# Minibinder substitutions against a Verrucomicrobiota metallopeptidase

The target was a metallopeptidase family protein from a Verrucomicrobiota bacterium, possibly a single domain of it.

Target sequence: MGAGCSFKAHGKLMIDWEELAQSEVLQIQNELPKSIRSRAMEVPVFFDWARNGRASSWLGVFEGCSLLAGTPAFPNELPRITLFVDNLAKAANYERVAFLREVRTTYLHELGHYLGWDERQIANIGLA

Starting binder: MIDEEIIRFNDDLLYELSDIEGGIEMTILVSKDGDHAVFHIMVYFPGHPPRFFGVRVKNEDVDEDLILEVFEYVFDRNVERIKDDEEDEDD

Computed backbone of the complex, before any changes:
């Protein structure tokens, strides 16, 4: 029973998964090279709970236009990332180190869509 | 009725969907990344730039119900907005 990022509630030690995810994303952003970090900071990150919604098992979602698409014409085209904290914790079997790893890999993957998906999309469907 | 075409490309599956309401077309590319599956969705609207969604899940959660969930999420988030914009421009 580690002393990880947690809080006490009436004699029990509990992990605040949302706070832990927020801290991990900030750490990841600080670790990025300056040029990539400034682009990553253009994409707001939301922390949500999927248990009652349409994203029943989703770990994360990116939506918007990629950086290569230029300036969005409509407000709903603005990039954003959502991380589903409850599903990330479940995927990590509620273990702190595994959870940090799930957050890191999911965030970076979703950020990758903003940074360069168009070239990989063409390569992935180059059968056309 | 939605016309669906499925193309297998290495370990990827590509869904090409047409005749969606409003003249919308959608491609859903499902790829594997270790223990995870990644959805790359492009949505094509008449008169608008394409929109992109990326969804990440565990491989064990992927089935036809999940693919429908991704489609419905993307559809719901986009079709209502385009219809509203078109109505405003007609005035």
């Amino acid at each position: 029973m580690g002393a990880g990022c947690s809080f006490k509630a009436h004699g029990k030690l509990m992990i605040d998964w949302e706070e832990l995810a927020q801290s991990e994303v900030l750490q990841i952003q600080n670790e990025l090279p300056k040029s990539i970090r400034s682009r990553a900071m253009e994409v707001p990150v939301f922390f949500d709970w999927a248990r009652n919604g349409r994203a029943s098992s989703w770990l994360g979602v990116f939506e918007g236009c990629s950086l290569l698409a230029g300036t969005p014409a409509f407000p709903n085209e603005l990039p954003r990332i959502t991380l589903f904290v409850d599903n990330l914790a479940k995927a990590a079997n509620y273990e702190r180190v595994a959870f940090l790893r799930e957050v890191r890999t999911t965030y970076l993957h979703e950020l990758g869509h903003y940074l360069g998906w168009d070239e990989r999309q063409i390569a992935n469907i180059g059968l056309a | 009725m939605i016309d669906e075409e499925i193309i297998r490309f290495n370990d990827d599956l590509l869904y090409e969907l047409s005749d969606i309401e409003g003249g919308i077309e959608m491609t859903i590319l499902v790829s594997k990344d270790g223990d995870h599956a990644v959805f790359h969705i492009m949505v094509y609207f008449p008169g608008h730039p394409p929109r992109f969604f990326g969804v990440r899940v565990k491989n064990e959660d992927v089935d036809e119900d999940l693919i429908l969930e991704v489609f419905e999420y993307v559809f719901d988030r986009n079709v209502e907005r385009i219809k509203d914009d078109e109505e405003d421009e007609d005035d």

All structures here, and every gain, loss or tie in binding, were computed rather than measured.

## The binder helix and strand 5

Step 1 tested p.Arg77Ala in the binder helix, where the arginine formed a salt bridge with target Glu63 but also lay near the like charge of target Arg80. Per the model, the substitution probably did not alter affinity, and the starting design remained the parent. Alanine made no lasting contact, while binder Tyr73 settled against target Glu63. Losing an attraction and a repulsion together may have evened out.

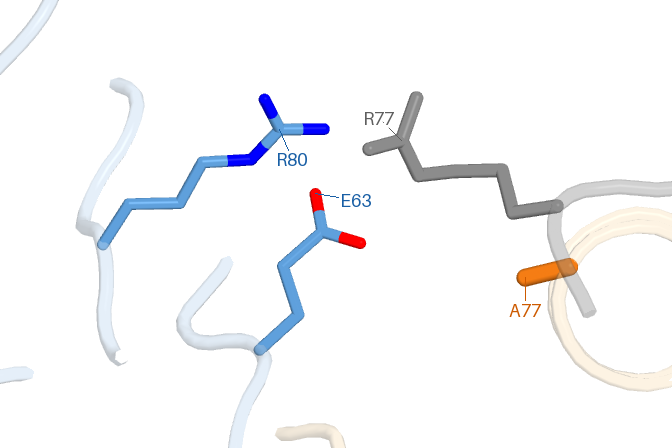
p.Arg77Ala beside target Glu63 and Arg80, with the old side chain in gray, the new one in orange and target residues in blue. These views use one predicted model apiece and draw its polar contacts as dashes; the text goes by what most predictions agree on, which may be fewer bonds.

Step 2 made p.Glu69Tyr in the same helix. The glutamate rested on target Arg54 and Trp58 and hydrogen-bonded to the backbone of target Ala55 and Ser56, as well as the Ser56 side chain. The variant likely ranked below the parent as a binder. Tyrosine still lay against this target loop but made none of those hydrogen bonds, and the bridge from binder Asp76 to target Arg54 disappeared. A ring was probably a poor replacement for a carboxylate, which readily accepts hydrogen bonds.

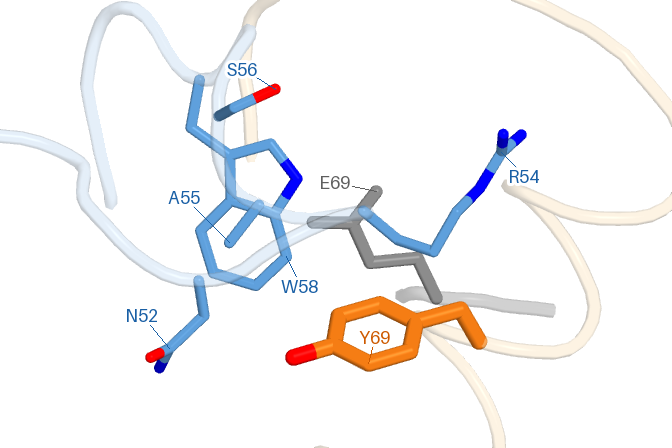
p.Glu69Tyr with target Arg54, Ala55, Ser56 and Trp58.

Step 3 combined p.Val55Thr/p.Glu69Asp/p.Arg77Gln/p.Arg81Gly. Val55, on strand 5, touched target Trp58 and Val61. In the helix, Glu69 held the target loop, Arg77 paired with target Glu63, and Arg81 grazed target Asn76. The prediction was a worse binder. Thr55 traded nonpolar packing for a hydrogen bond to the backbone of target Gly60, and the other new residues made no steady contact. Aspartate may have been too short to reach the loop, though no single substitution could be blamed.

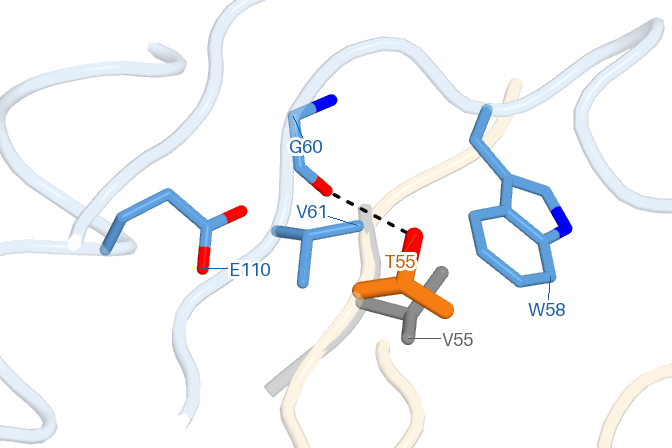
p.Val55Thr with target Trp58, Gly60 and Val61.

Step 4 tried p.Arg51Pro/p.Phe52Trp/p.Tyr73Phe/p.Arg77His. On strand 5, Arg51 leaned on target Glu77, while Phe52 touched target Phe62 and His113 and paired its backbone with target Gly64. Tyr73 met target Trp58, and Arg77 met target Glu63. Of parent and variant, the better predicted binder was the parent. Pro51 shifted to target Gly64, Trp52 exchanged target His113 for Ser66, Phe73 added target Glu63, and His77 turned to target Arg54. Proline often disturbs a strand, but that was only one possible cause.

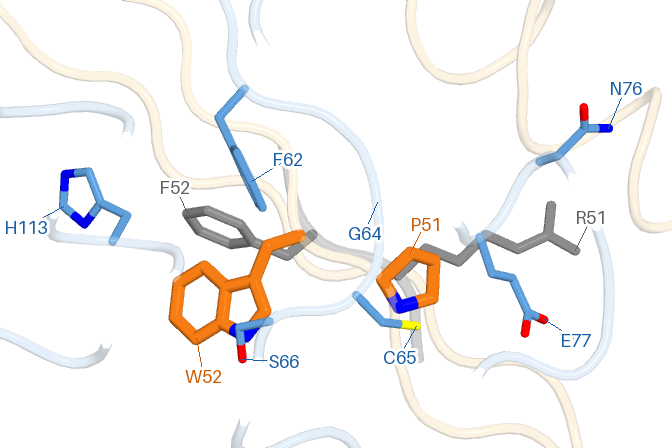
p.Arg51Pro/p.Phe52Trp with target Phe62, Gly64, Ser66, Glu77 and His113.

Step 5 changed the arginine lying against target Glu77 on its own, with p.Arg51Met. According to the model, this probably boosted affinity, and the variant became the parent. Methionine touched both target Gly64 and Glu77. In the adjoining binder loop, His48 gained a hydrogen bond to target Glu77, and Pro49 reached target Cys65 and Ala69. The arginine had formed no salt bridge, so a flexible, uncharged chain may have filled the space better and let the loop settle.

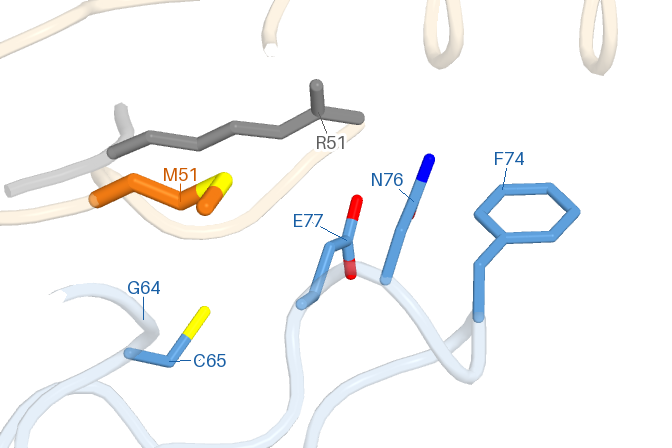
p.Arg51Met with target Gly64, Cys65 and Glu77.

Step 6 introduced p.Phe52His/p.Asp61Thr/p.Leu66Ile/p.Glu69Trp. Phe52 now lay on target Phe62 and Ser66, the loop residue Asp61 touched target Ser57, Leu66 in the helix brushed target Ser57 and Trp58, and Glu69 hydrogen-bonded to the target loop. This variant was predicted to rank far below the parent. His52 kept the same partners, Thr61 lost contact, and Ile66 only skimmed target Trp58. Trp69 packed without hydrogen bonding, as tyrosine had, which plausibly explained part of the drop.

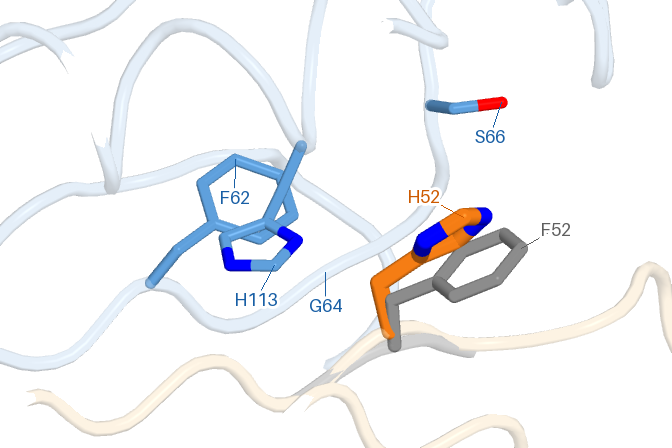
p.Phe52His with target Phe62, Gly64 and Ser66.

## Around target Trp58 and Phe74

Step 7 took up p.Asp61Ala, at the binder loop position touching target Ser57. The computed result was no real change in binding, so the parent stayed. Alanine barely reached the serine and nothing else shifted, suggesting that this contact contributed little.

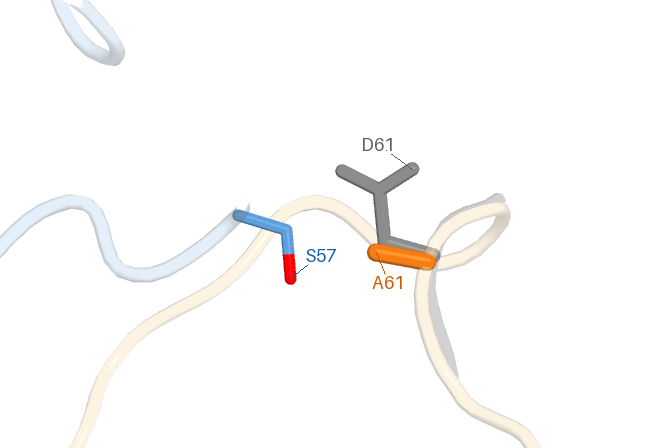
p.Asp61Ala with target Ser57.

Step 8 applied p.Val70Ala to a helix residue packed against target Trp58. Between the two designs, the model favored the parent. Alanine hardly touched the tryptophan, and binder Glu69 no longer rested on target Ala55. The branched valine probably supplied nonpolar cover for the indole ring that a methyl group could not.

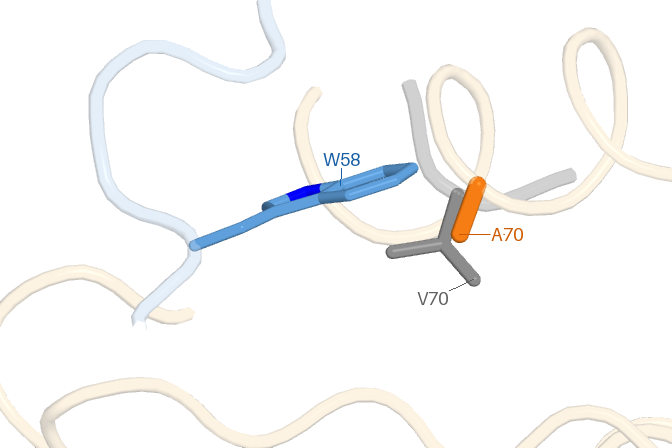
p.Val70Ala with target Trp58.

Step 9 tested p.His48Phe in the loop before strand 5. The histidine touched target Phe74 and Glu77 and hydrogen-bonded to the latter. Per the model, the substitution probably lowered affinity. Phenylalanine retained only target Phe74, and binder Pro49 came away from target Cys65. The site seemed to suit a ring that could also make a polar contact.

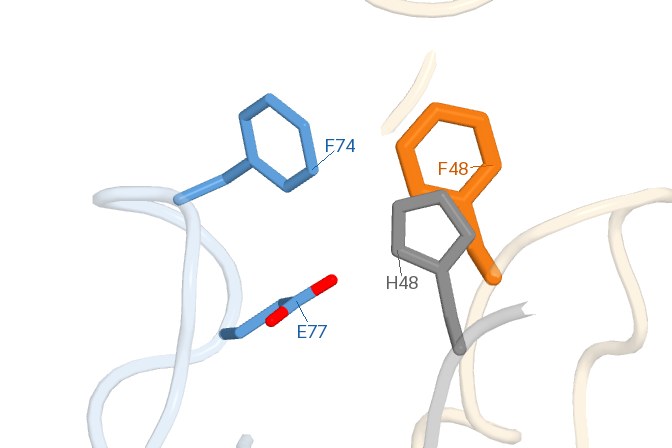
p.His48Phe with target Phe74 and Glu77.

Step 10 made p.Glu69Phe, replacing the glutamate that hydrogen-bonded to target Ala55 and Ser56. With it, the binder likely ranked below the parent. The ring lay on target Arg54, Ala55 and Trp58 with no hydrogen bonds, and binder Val70 lost its contact with that tryptophan. As with tyrosine, aromatic packing apparently could not make up for the polar anchor.

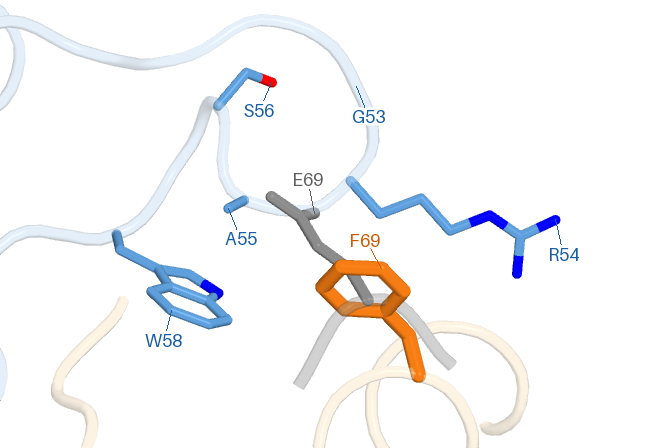
p.Glu69Phe with target Arg54, Ala55, Ser56 and Trp58.

## The binder sheet and helix position 81

Step 11 combined p.Asp33Glu/p.Phe53His/p.Leu66Gln/p.Val70Thr. Asp33, on strand 3, hydrogen-bonded to target His109 near the like charge of target Glu119. Phe53, on strand 5, lay on target Glu63, while Leu66 and Val70 bordered target Trp58. The model indicated a worse binder. Glu33, His53 and Thr70 kept their partners, and Gln66 hydrogen-bonded to target Ser57, but binder Glu69 lost its bonds to the target backbone. Added polarity around the tryptophan may have unsettled that loop, although the substitutions were not separated.

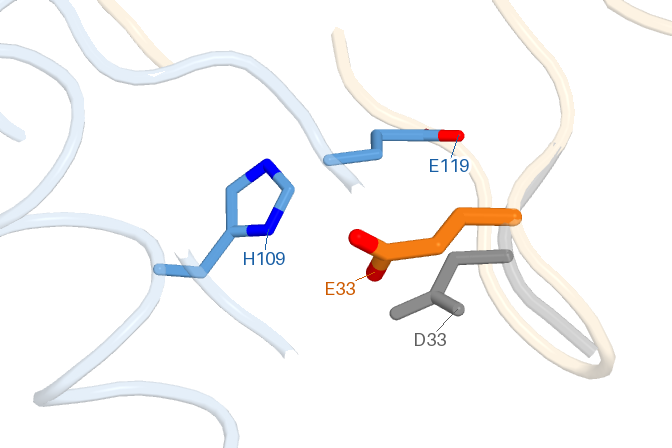
p.Asp33Glu with target His109 and Glu119.

Step 12 tried p.Val38Pro/p.Gly54Ala/p.Tyr73Arg/p.Asp85Glu. Val38, on strand 4, grazed target His109 and His113, and Gly54 paired its backbone with target Phe62. In the helix, Tyr73 touched target Trp58 and hydrogen-bonded to target Glu63, while Asp85 brushed target Phe74. The parent was by far the better predicted binder. Pro38 lost contact, Ala54 kept the pairing and touched target His113, Arg73 formed a salt bridge with target Glu63, and Glu85 remained marginal. Binder Glu69 again let go of the target backbone. Proline in the sheet or crowding at position 54 could have contributed.

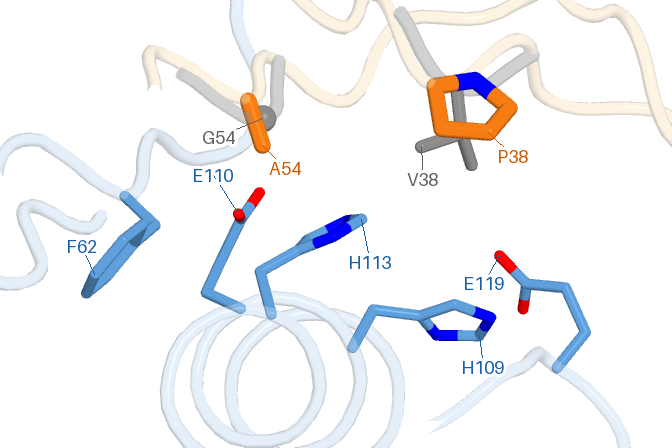
p.Val38Pro/p.Gly54Ala with target Phe62, His109 and His113.

Step 13 applied p.Arg81Ile to a helix residue that, in this parent, formed a salt bridge with target Glu77. The modelled affinity probably fell. Isoleucine lay against target Asn76 instead, and the binder's His48–Pro49 loop lost its hydrogen bond to target Glu77 and its packing on target Cys65 and Ala69. The arginine's long reach may have helped organize this corner.

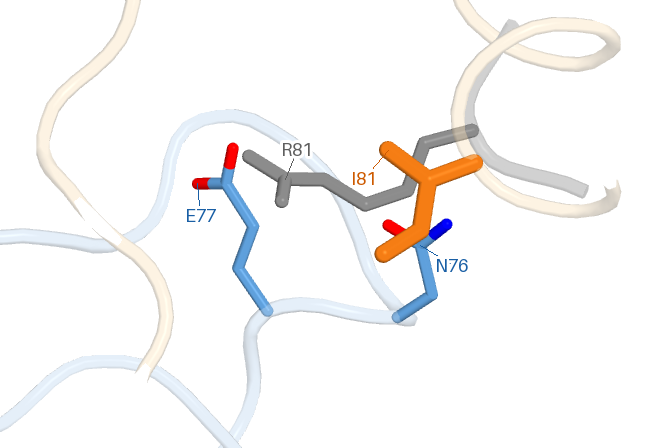
p.Arg81Ile with target Asn76 and Glu77.

Step 14 tested p.Phe53Arg, where the ring rested on target Glu63. The variant was predicted to rank far below the parent. The model could not place the binder with confidence, so no contacts were available to explain the result. A positive charge beside the glutamate was evidently not enough, and the position may have needed a ring.

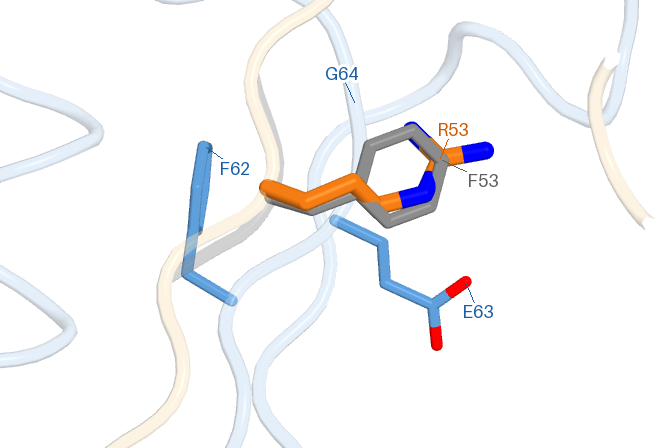
p.Phe53Arg with target Phe62, Glu63 and Gly64.

Step 15 made p.Arg81Ser, at the arginine paired with target Glu77. A worse binder was predicted. Serine scarcely touched target Asn76, and binder Arg77 lost a hydrogen bond to that residue's backbone. The side chain was probably too short to engage this target surface.

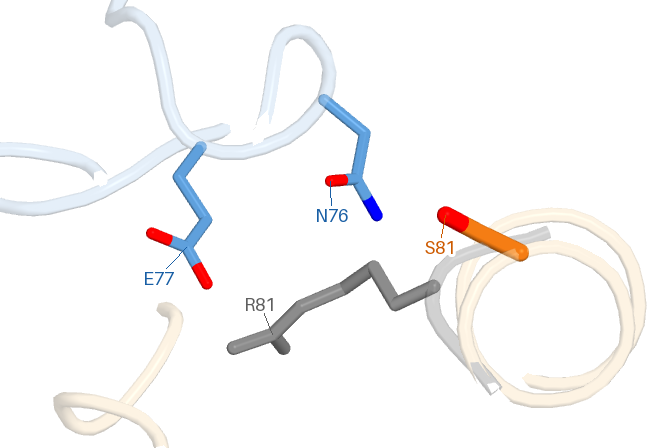
p.Arg81Ser with target Asn76 and Glu77.

## Strand 5 and the target's Phe74–Glu77 patch

Step 16 introduced p.Phe53Tyr/p.Val55Ile/p.Lys58Pro/p.Asp85Tyr. Along strand 5, Phe53 touched target Glu63, Val55 touched target Trp58 and Val61, and Lys58 touched target Leu59 and Ala91. Asp85 only skimmed target Phe74. Of the two designs, the better predicted binder was the variant, which became the parent with all four substitutions. Tyr53 added a hydrogen bond to target Glu63, Ile55 kept the valine's partners, and Pro58 lay on target Ser57 and Leu59. Tyr85 packed against target Phe74 and hydrogen-bonded to target Glu77, while binder His48 gave up its bond to that glutamate. Both tyrosines offered a ring for packing and a hydroxyl for a carboxylate, a plausible benefit, though no substitution was isolated.

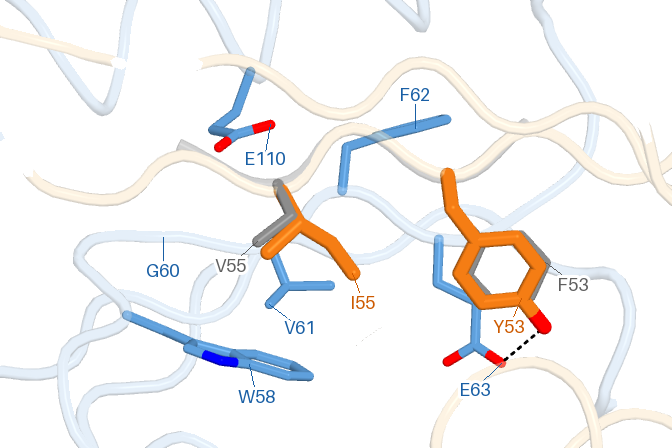
p.Phe53Tyr/p.Val55Ile with target Trp58, Val61 and Glu63.

Step 17 tested p.Phe52Leu. The phenylalanine sat on target Phe62 and Ser66, its backbone paired with target Gly64. Per the model, this probably raised affinity, and the variant became the parent. Leucine kept the pairing and the Phe62 contact and reached target His113, which binder His40 no longer touched. A compact aliphatic chain may have fitted between these target rings better than another ring did.

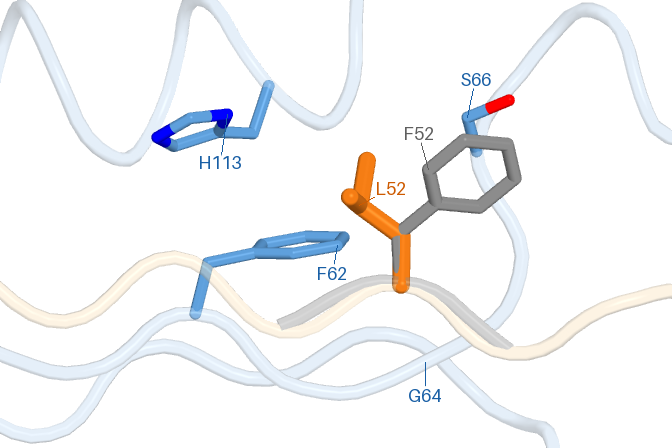
p.Phe52Leu with target Phe62, Gly64, Ser66 and His113.

Step 18 made p.Arg81Lys, with the arginine now resting on target Asn76. The variant likely ranked below the parent in predicted binding. Lysine touched target Phe74 and formed a salt bridge with target Glu77, but binder Tyr85 lost its packing on that phenylalanine and binder Asp84 lost a hydrogen bond to target Asn76. Charge alone therefore seemed insufficient, and arginine's shape may have suited its neighbors better.

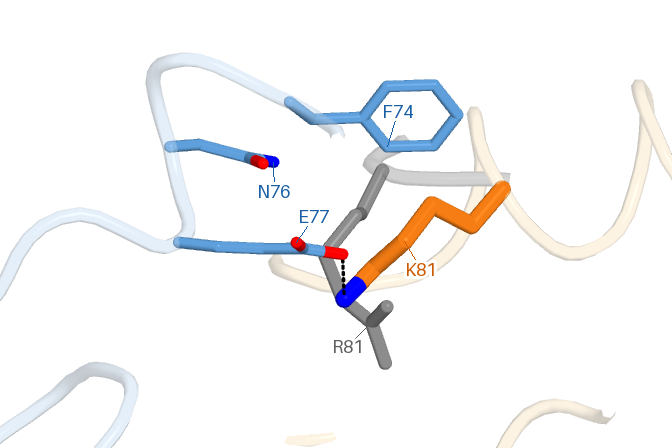
p.Arg81Lys with target Phe74, Asn76 and Glu77.

## The interface as a whole

The best design came from step 17 and carried p.Arg51Met/p.Phe52Leu/p.Phe53Tyr/p.Val55Ile/p.Lys58Pro/p.Asp85Tyr. It was predicted to bind far better than the start, with a confidently modelled interface.

Best binder: MIDEEIIRFNDDLLYELSDIEGGIEMTILVSKDGDHAVFHIMVYFPGHPPMLYGIRVPNEDVDEDLILEVFEYVFDRNVERIKDYEEDEDD

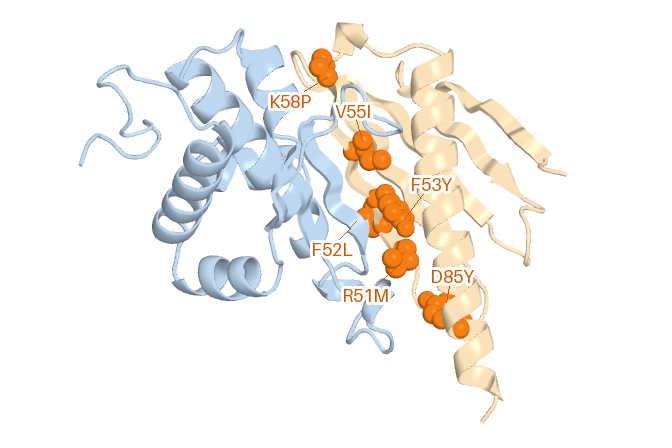
The whole complex, with the target in pale blue, the binder in pale orange and side chains that differ from the start as orange spheres.

The predictions favored a binder strand whose backbone, at positions 52, 54 and 56, paired with the target's Leu59–Gly64 strand. On it, they preferred methionine to arginine at 51 and leucine to phenylalanine at 52. Tyr53, Ile55, Pro58 and Tyr85 were supported only as a group, with the tyrosines meeting target Glu63 and Glu77.

Around target Trp58, the model favored nonpolar bulk at binder position 70 and glutamate at 69 to hydrogen-bond with the target loop. Near target Phe74 and Glu77, it preferred histidine to phenylalanine at binder position 48, and arginine to every alternative tried at 81. Binder positions 61 and 77 each tolerated alanine. The changes to avoid, by these predictions, were aromatic rings at 69, alanine at 70 and, most clearly among single substitutions, arginine at 53.